# Shaping a nanobody interface against an Elusimicrobiota Ig-like domain protein

The target is a cytochrome c-type biogenesis protein H Ig-like domain-containing protein from unclassified Elusimicrobiota: MRARALACLAAALFAGACVPSSESAKLRVQGAITAAPHLQRKAEQSDFVLLIVAMNAGGVPVAVRRVLHPKLPLDYALTEEDLVLPGPVRGPLTVKVHASTHGQAGITTHGDLGGTHPGPVDTEAREVNIVIDREF

The starting binder is a 118-residue nanobody: QVQLVESGGGLVQPGGSLRLSCAASGFALSSYPVNWYRQVPGQGLEWVTSILSEGYTFYADSVKGRFTVSRDNPKSTVSLQMNSLKPEDTGVYYCMAFRVRPRPETHWGQGTQVTVSS

Modelled complex:
């Protein structure tokens, strides 16, 4: 059903026209990561690793990019090169960052930092900006 | 020749532990993110955990704090330590390795049965 918006307008031409568009295979999310003023100094510690994570509606990570030695503000992109699951990526996505010295994004340790882009993110989106504004 | 093979499943009482293993042969697992899924009777596949090639991990909320995934790249294995097992953890556990470069490649294991019952 969701694959039918524009692709099914082409269905009048051939049987293959109801095939989902190639958009479902593309991932290109771009934006900048900054820190809230009270976290700026901590977020720039050289031993921090940033994980930039896109999660699907089910909360499953679909793409992850790791940044060593982060220097803020940081321009980032998530693309097909960052996929950790096969198959087409479907929105809406949640895009967030986790900063830590331990590298285990599934375990939050005291002193870790984080931030989430507000609102849903399409699979191709610009200005997906994230402010690191949480300390755990 | 190219395989992922799960092992370590079995029958265990609630509160018990099991350690699953996912071993690759015919290819080097070190460059692959590895994912664990489980199939609960009457349901589809449920994502459980992921471990990236560099060792970063992600867990489903239902298993956080009870399960630990790890990798041993020289041995081309990934392990899933499952503690404090519940009847709800019963299912067939599959490992899956996927990477994008140099070309997209997906490898699935055949699954190993985990049964948690009194």
């Amino acid at each position: 059903m969701r694959a039918r918006a524009l692709a099914c307008l082409a269905a009048a031409l051939f049987a293959g026209a109801c095939v989902p568009s190639s958009e479902s295979a593309k991932l290109r999310v771009q934006g900048a990561i900054t820190a809230a003023p009270h976290l700026q100094r901590k977020a720039e510690q050289s031993d921090f690793v940033l994980l930039i994570v896109a999660m699907n509606a089910g909360g499953v990570p679909v793409a992850v990019r790791r940044v060593l030695h982060p220097k803020l503000p940081l321009d980032y992109a998530l693309t097909e090169e960052d996929l950790v699951l096969p198959g087409p990526v479907r929105g809406p996505l949640t895009v967030k960052v986790h900063a830590s010295t331990h590298g285990q994004a599934g375990i939050t340790t005291h002193g870790d930092l984080g931030g989430t882009h507000p609102g849903p993110v399409d699979t191709e989106a610009r200005e997906v900006n994230i402010v690191i504004d949480r300390e755990f | 020749q190219v395989q992922l093979v799960e092992s370590g499943g079995g029958l265990v009482q609630p509160g018990g532990s099991l350690r699953l293993s996912c071993a690759a042969s015919g290819f080097a697992l070190s460059s692959y993110p590895v994912n664990w899924y489980r199939q609960v009777p009457g349901q589809g596949l449920e994502w459980v955990t992921s471990i990236l090639s560099e060792g970063y991990t992600f867990y489903a909320d239902s298993v956080k704090g009870r399960f630990t995934v790890s990798r041993d790249n020289p041995k081309s294995t990934v392990s899933l330590q499952m503690n404090s097992l519940k009847p709800e953890d019963t299912g067939v556990y599959y490992c899956m390795a996927f990477r994008v470069r140099p070309r997209p490649e997906t490898h699935w294991g055949q699954g190993t049965q985990v049964t948690v019952s009194s």

## The site

Residues are numbered sequentially along each chain, without an antibody numbering scheme. All structures and effects on binding come from computation and await experimental testing.

The target offers a nonpolar patch formed by L51, V53, V60, P61 and V64, a loop from L83 to P86, another from G103 to I107, and the charged residues R66 and E81. The nanobody's CDR2 and framework W47 cover the patch, while its CDR3 lies along the L83–P86 loop. Each trial modifies the parent, the best design so far.

## Around the target's R66 and E81

Trial 1 is Y56I/R101P. The binder's Y56 lies against target L51, R66 and G103 and hydrogen-bonds to R66, while its R101 forms a salt bridge with target E81. The variant is predicted to bind the target worse. It has no reliable modeled placement. Each swap removes a polar partner from a charged target residue, so either could be responsible.

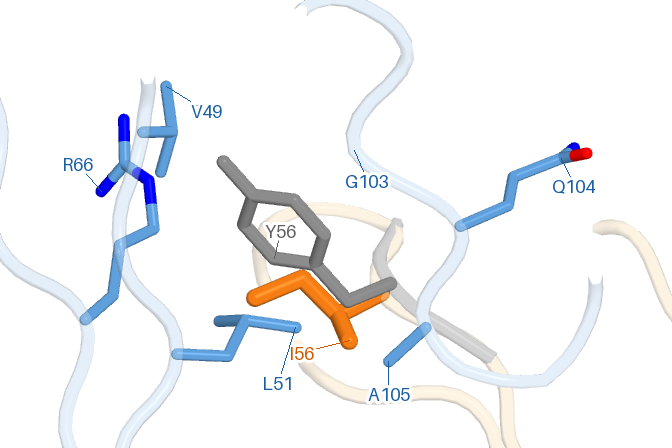
Y56I laid onto the parent's pose near target L51, R66 and G103, with the old side chain gray, the new one orange and target residues blue. Here and below, any dashes link polar atoms that lie close in one sampled model; the text goes by what most predictions agree on, which may be fewer bonds.

Trial 2, R101L, changes only the arginine paired with target E81. Against the parent, the variant is predicted to bind far more weakly. Its position on the target is again uncertain. Leucine cannot complement a carboxylate, which suggests that the charge pair helps hold CDR3 in place.

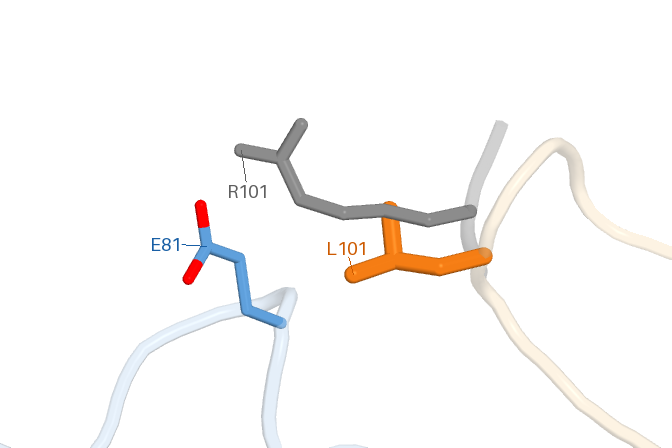
R101L beside target E81.

## CDR3 and the L83–P86 loop

Trial 3, P104R, replaces a CDR3 proline that has no consistent contact with the target. The variant is expected to bind more strongly, and it becomes the parent. The arginine only grazes target L83 and G87, too little to explain the gain. Removing proline may let the loop settle more favorably.

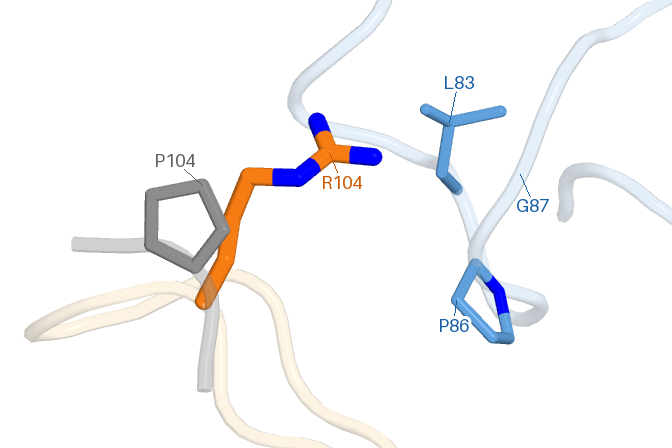
P104R near target L83, P86 and G87.

Trial 4 is F98M. The binder's F98 rests along target L83, V84, L85 and P86. Predicted binding is far worse, and the swap is dropped. The model cannot settle on an arrangement for the complex. Methionine is also hydrophobic, so the likely loss is the broad, rigid ring that spans this loop.

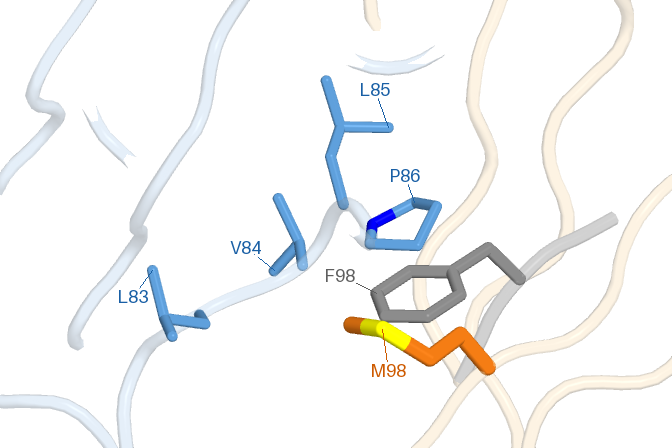
F98M at the target loop from L83 to P86.

Trial 5 is Y56I/T106Y. In the parent, Y56 touches target L51 and R66, and T106 in CDR3 brushes target P86. Compared with the parent, the variant is expected to bind far more weakly. No dependable binding geometry emerges. Isoleucine again offers R66 nothing polar, but the bulky new tyrosine may also interfere.

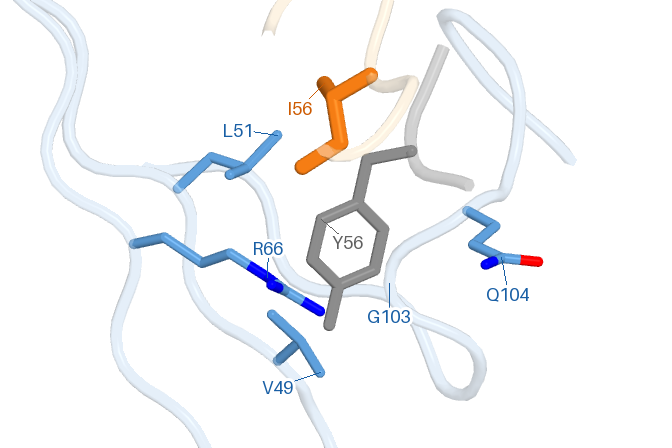
Y56I near target L51, R66 and G103.

## CDR2 and the contacts beside it

Trial 6 is T57N/Y59T. The binder's T57 contacts target G106 and hydrogen-bonds to its backbone, while Y59 has no regular target partner. The variant is predicted to bind about as strongly, so the parent stays. N57 makes a backbone-to-backbone hydrogen bond with target G103 and also bonds to the backbone of A105, while T59 makes no lasting contact. One set of bonds to this loop seems to substitute for another.

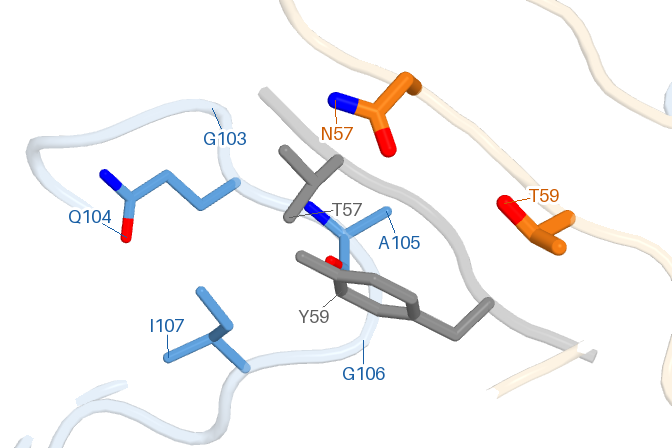
T57N/Y59T beside the target loop from G103 to I107.

Trial 7 is Y56H/V100L. The binder's Y56 sits against target L51 and R66, and its V100 against target L83. The variant is expected to bind the target far worse. Its placement is too uncertain to assign contacts. Histidine may be a poor partner for arginine, or the larger leucine may crowd CDR3.

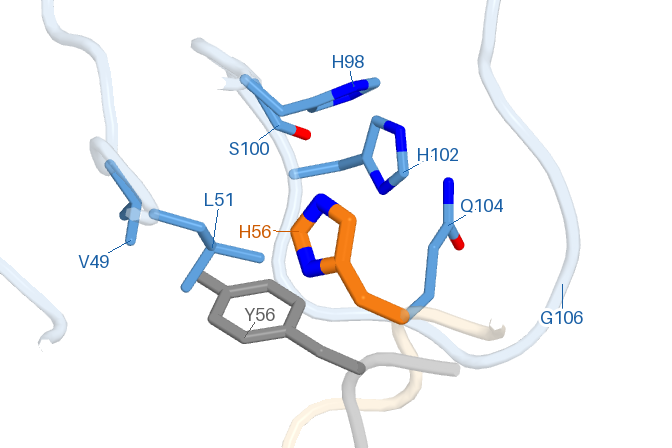
Y56H near target V49, L51 and Q104.

Trial 8, Y59G, removes a binder side chain that makes no persistent target contact. The prediction is weaker binding than the parent's. Glycine gains no contact either, so the interface does not explain the loss. Its flexibility may loosen the segment that presents the binder's T57 and F58.

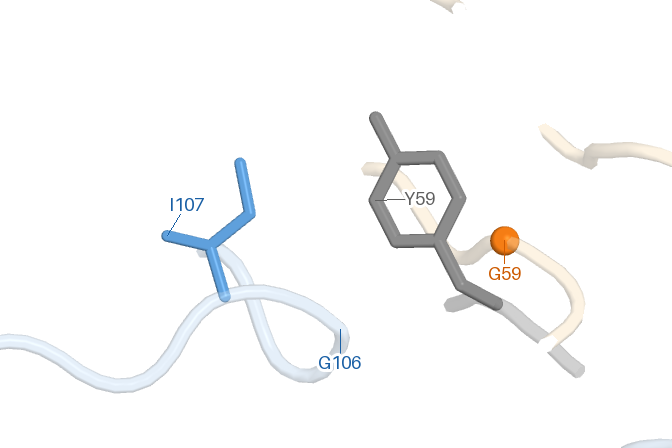
Y59G near target G106 and I107.

Trial 9 is G55A/M96R. The binder's G55 lightly touches target Q104, and its M96 leans on target P86. The variant is predicted to bind less strongly. A55 loses the light touch, while R96 still reaches P86. A charge may be unwelcome beside that nonpolar ring, or alanine may strain a turn suited to glycine.

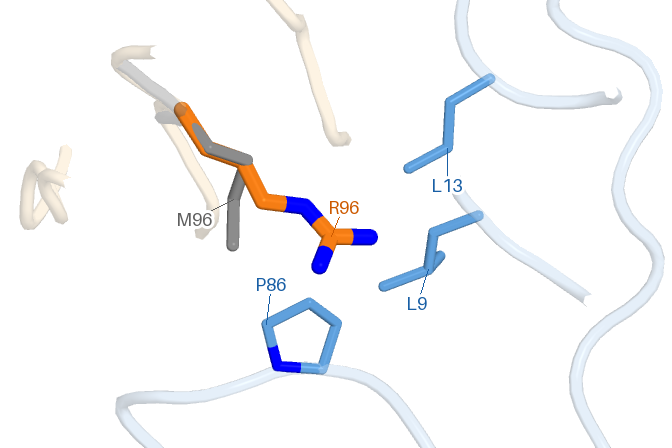
M96R near target L9, L13 and P86, with the parent laid onto the variant's pose.

Trial 10 is F58L/Y59N. The binder's F58 covers target V53, P61 and V64, while Y59 remains unengaged. Binding is predicted to be worse. L58 keeps V53 and P61 but loses V64, and N59 picks up target G106. Thinner coverage of the nonpolar patch is a plausible cause, though the loss of the tyrosine may contribute.

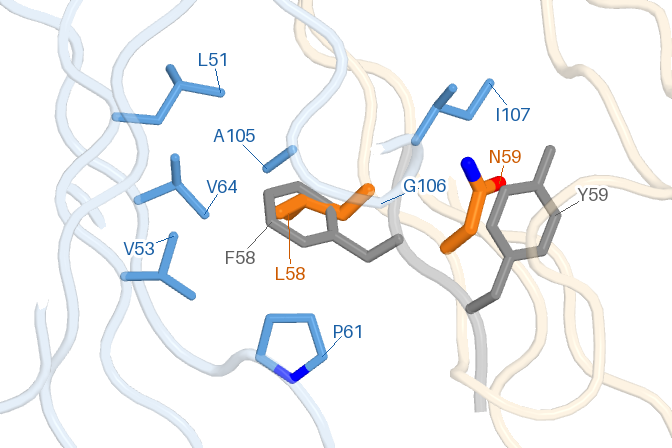
F58L/Y59N near target V53, P61, V64 and G106.

Trial 11 is T57L/F98V. The binder's T57 hydrogen-bonds to the backbone of target G106, and F98 spans target L83 to P86. Relative to the parent, the variant is expected to bind far more weakly. The model finds no convincing placement. Given the F98M result, shrinking the ring to valine could be enough to explain this, leaving the effect of T57L unknown.

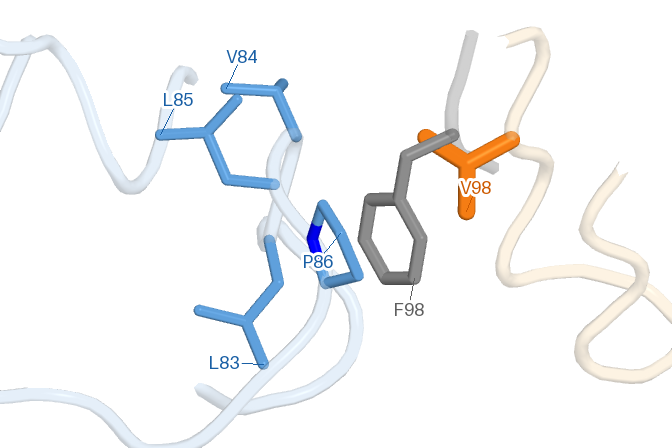
F98V beside target L83, V84, L85 and P86.

## The surface around target P61, V64 and V84

Trial 12 is S50L/Y56D. The binder's S50 just reaches target P61, and Y56 lies against target L51 and R66. The variant is predicted to bind far more strongly, and it becomes the parent. L50 fits against target P61 and V84, while D56 touches L51 and G103 and forms a salt bridge with R66. The binder's unchanged N35 also gains a hydrogen bond to the backbone of target V84.

Leucine likely fills space that serine left open, and aspartate supplies a negative charge that isoleucine and histidine could not. Position 56 evidently need not be aromatic, although the gain cannot be divided between the two swaps.

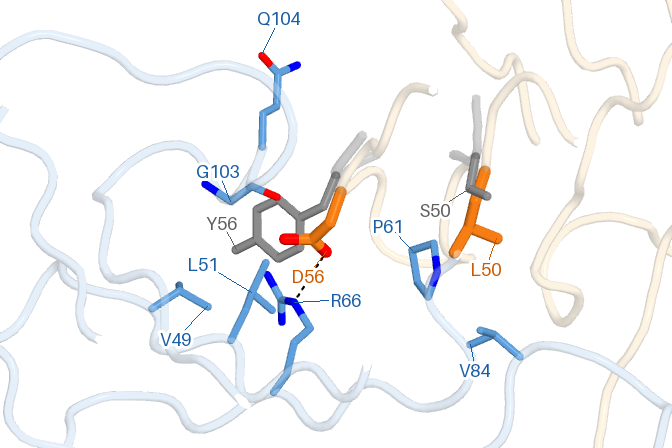
S50L/Y56D near target L51, P61, R66 and V84.

Trial 13 is L52F/T57V. The binder's L52 touches target V64, and T57 shares a backbone-to-backbone hydrogen bond with target G106. Computed binding to the target is far worse. F52 reaches both V64 and V84, and V57 keeps the backbone bond while adding target I107. The binder's Y59, however, loses a contact with G106 that it makes in this parent. These contacts hardly account for so large a drop, though crowding by the ring or loss of the threonine hydroxyl might.

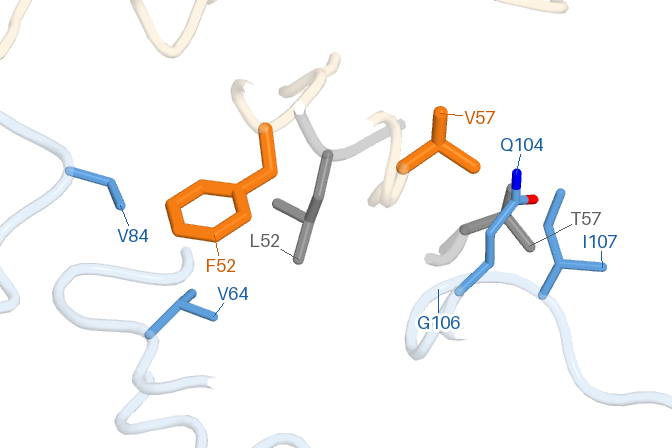
L52F/T57V near target V64, V84, G106 and I107.

Trial 14 is P33H/L52I. P33 in CDR1 rests on target V84, and the binder's L52 on target V64. Against the parent, the variant is predicted to bind more tightly, and both swaps are carried forward. H33 retains V84, while I52 only skims V64 and V84. No new strong contact explains the gain, which may reflect a subtler fit from either swap.

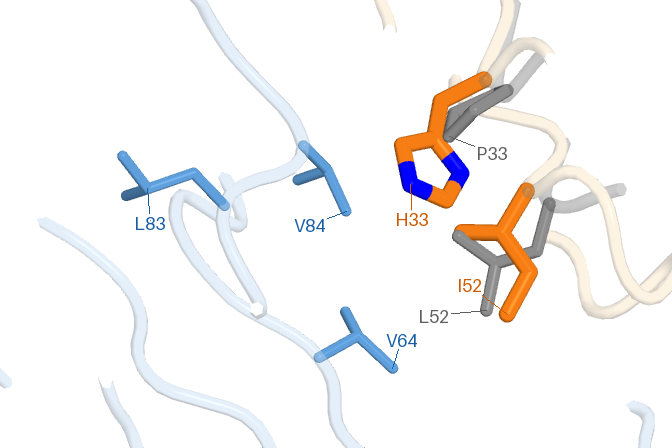
P33H/L52I near target V64, L83 and V84.

Trial 15 is N35Q/F98V. The binder's N35 hydrogen-bonds to the backbone of target V84, and F98 lies across target L83 to P86. The variant is expected to bind far less strongly. Q35 preserves the hydrogen bond, but V98 keeps only a faint contact with V84. As with the earlier swaps at position 98, losing the ring is the likeliest cause.

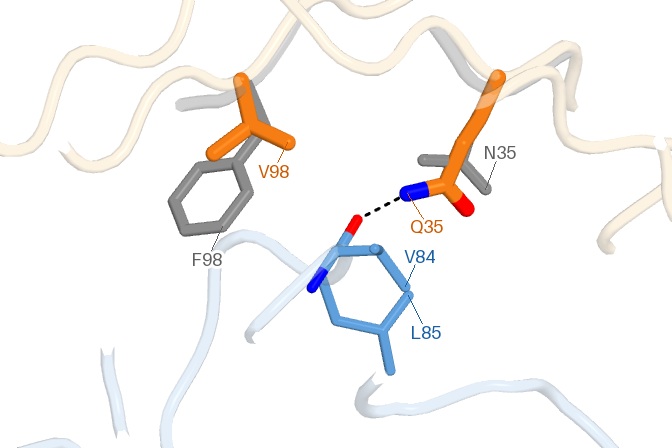
N35Q/F98V near target V84 and L85, with the parent laid onto the variant's pose.

Trial 16 is L50W/F58H. The binder's L50 contacts target P61 and V84, and its F58 covers target V53, P61, V64 and A105. Predicted binding is far worse, so the parent stays. W50 touches P61, V64 and V84 and hydrogen-bonds to the P61 backbone, and the binder's I52 presses closer to V84. However, H58 retains only P61, and the backbone bond between binder T57 and target G106 disappears. Tryptophan may push CDR2 out of position, while histidine is probably too polar for the patch.

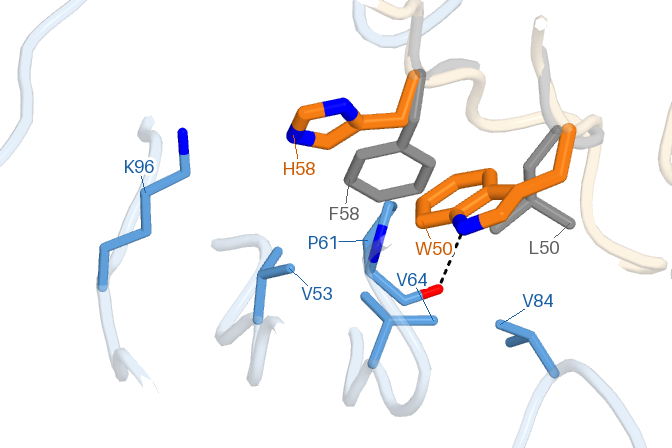
L50W/F58H near target V53, P61, V64 and V84, with the parent laid onto the variant's pose.

## The assembled interface

The best design is the trial 14 variant, which carries P33H/S50L/L52I/Y56D/P104R. Its interface is modeled with confidence, and it is predicted to bind far better than the starting nanobody.

Its sequence is: QVQLVESGGGLVQPGGSLRLSCAASGFALSSYHVNWYRQVPGQGLEWVTLIISEGDTFYADSVKGRFTVSRDNPKSTVSLQMNSLKPEDTGVYYCMAFRVRPRRETHWGQGTQVTVSS

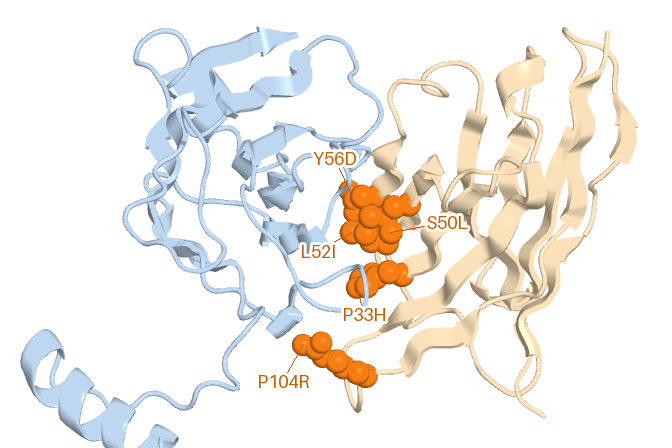
The whole final complex, with the target pale blue, the binder pale orange and the side chains that differ from the start as orange spheres.

## What this target wants

The predictions favor a binder with a close-fitting hydrophobic center. Phenylalanine at binder position 98 spans the target's L83–P86 loop, with M96 beside it on P86. Another phenylalanine at 58 covers the V53, P61 and V64 patch, alongside the binder's W47. Medium-sized aliphatic side chains suit positions 50 and 52.

Around that center, the models favor complementary charges: arginine at binder position 101 for target E81 and, at least together with L50, aspartate at 56 for target R66. Hydrogen bonds from the binder's N35 and T57 hold the target backbone at V84 and G106. The binder's H33 and R104 are also favored, for less clear reasons.

The predictions argue against replacing either phenylalanine, facing the target's R66 or E81 with nonpolar side chains, or putting glycine at binder position 59. Large aromatics at 50 and 52 are also suspect, though each is tested only in a pair. Their variants gain contacts yet are predicted to bind far worse, so an added contact seems useful only when the surrounding fit survives.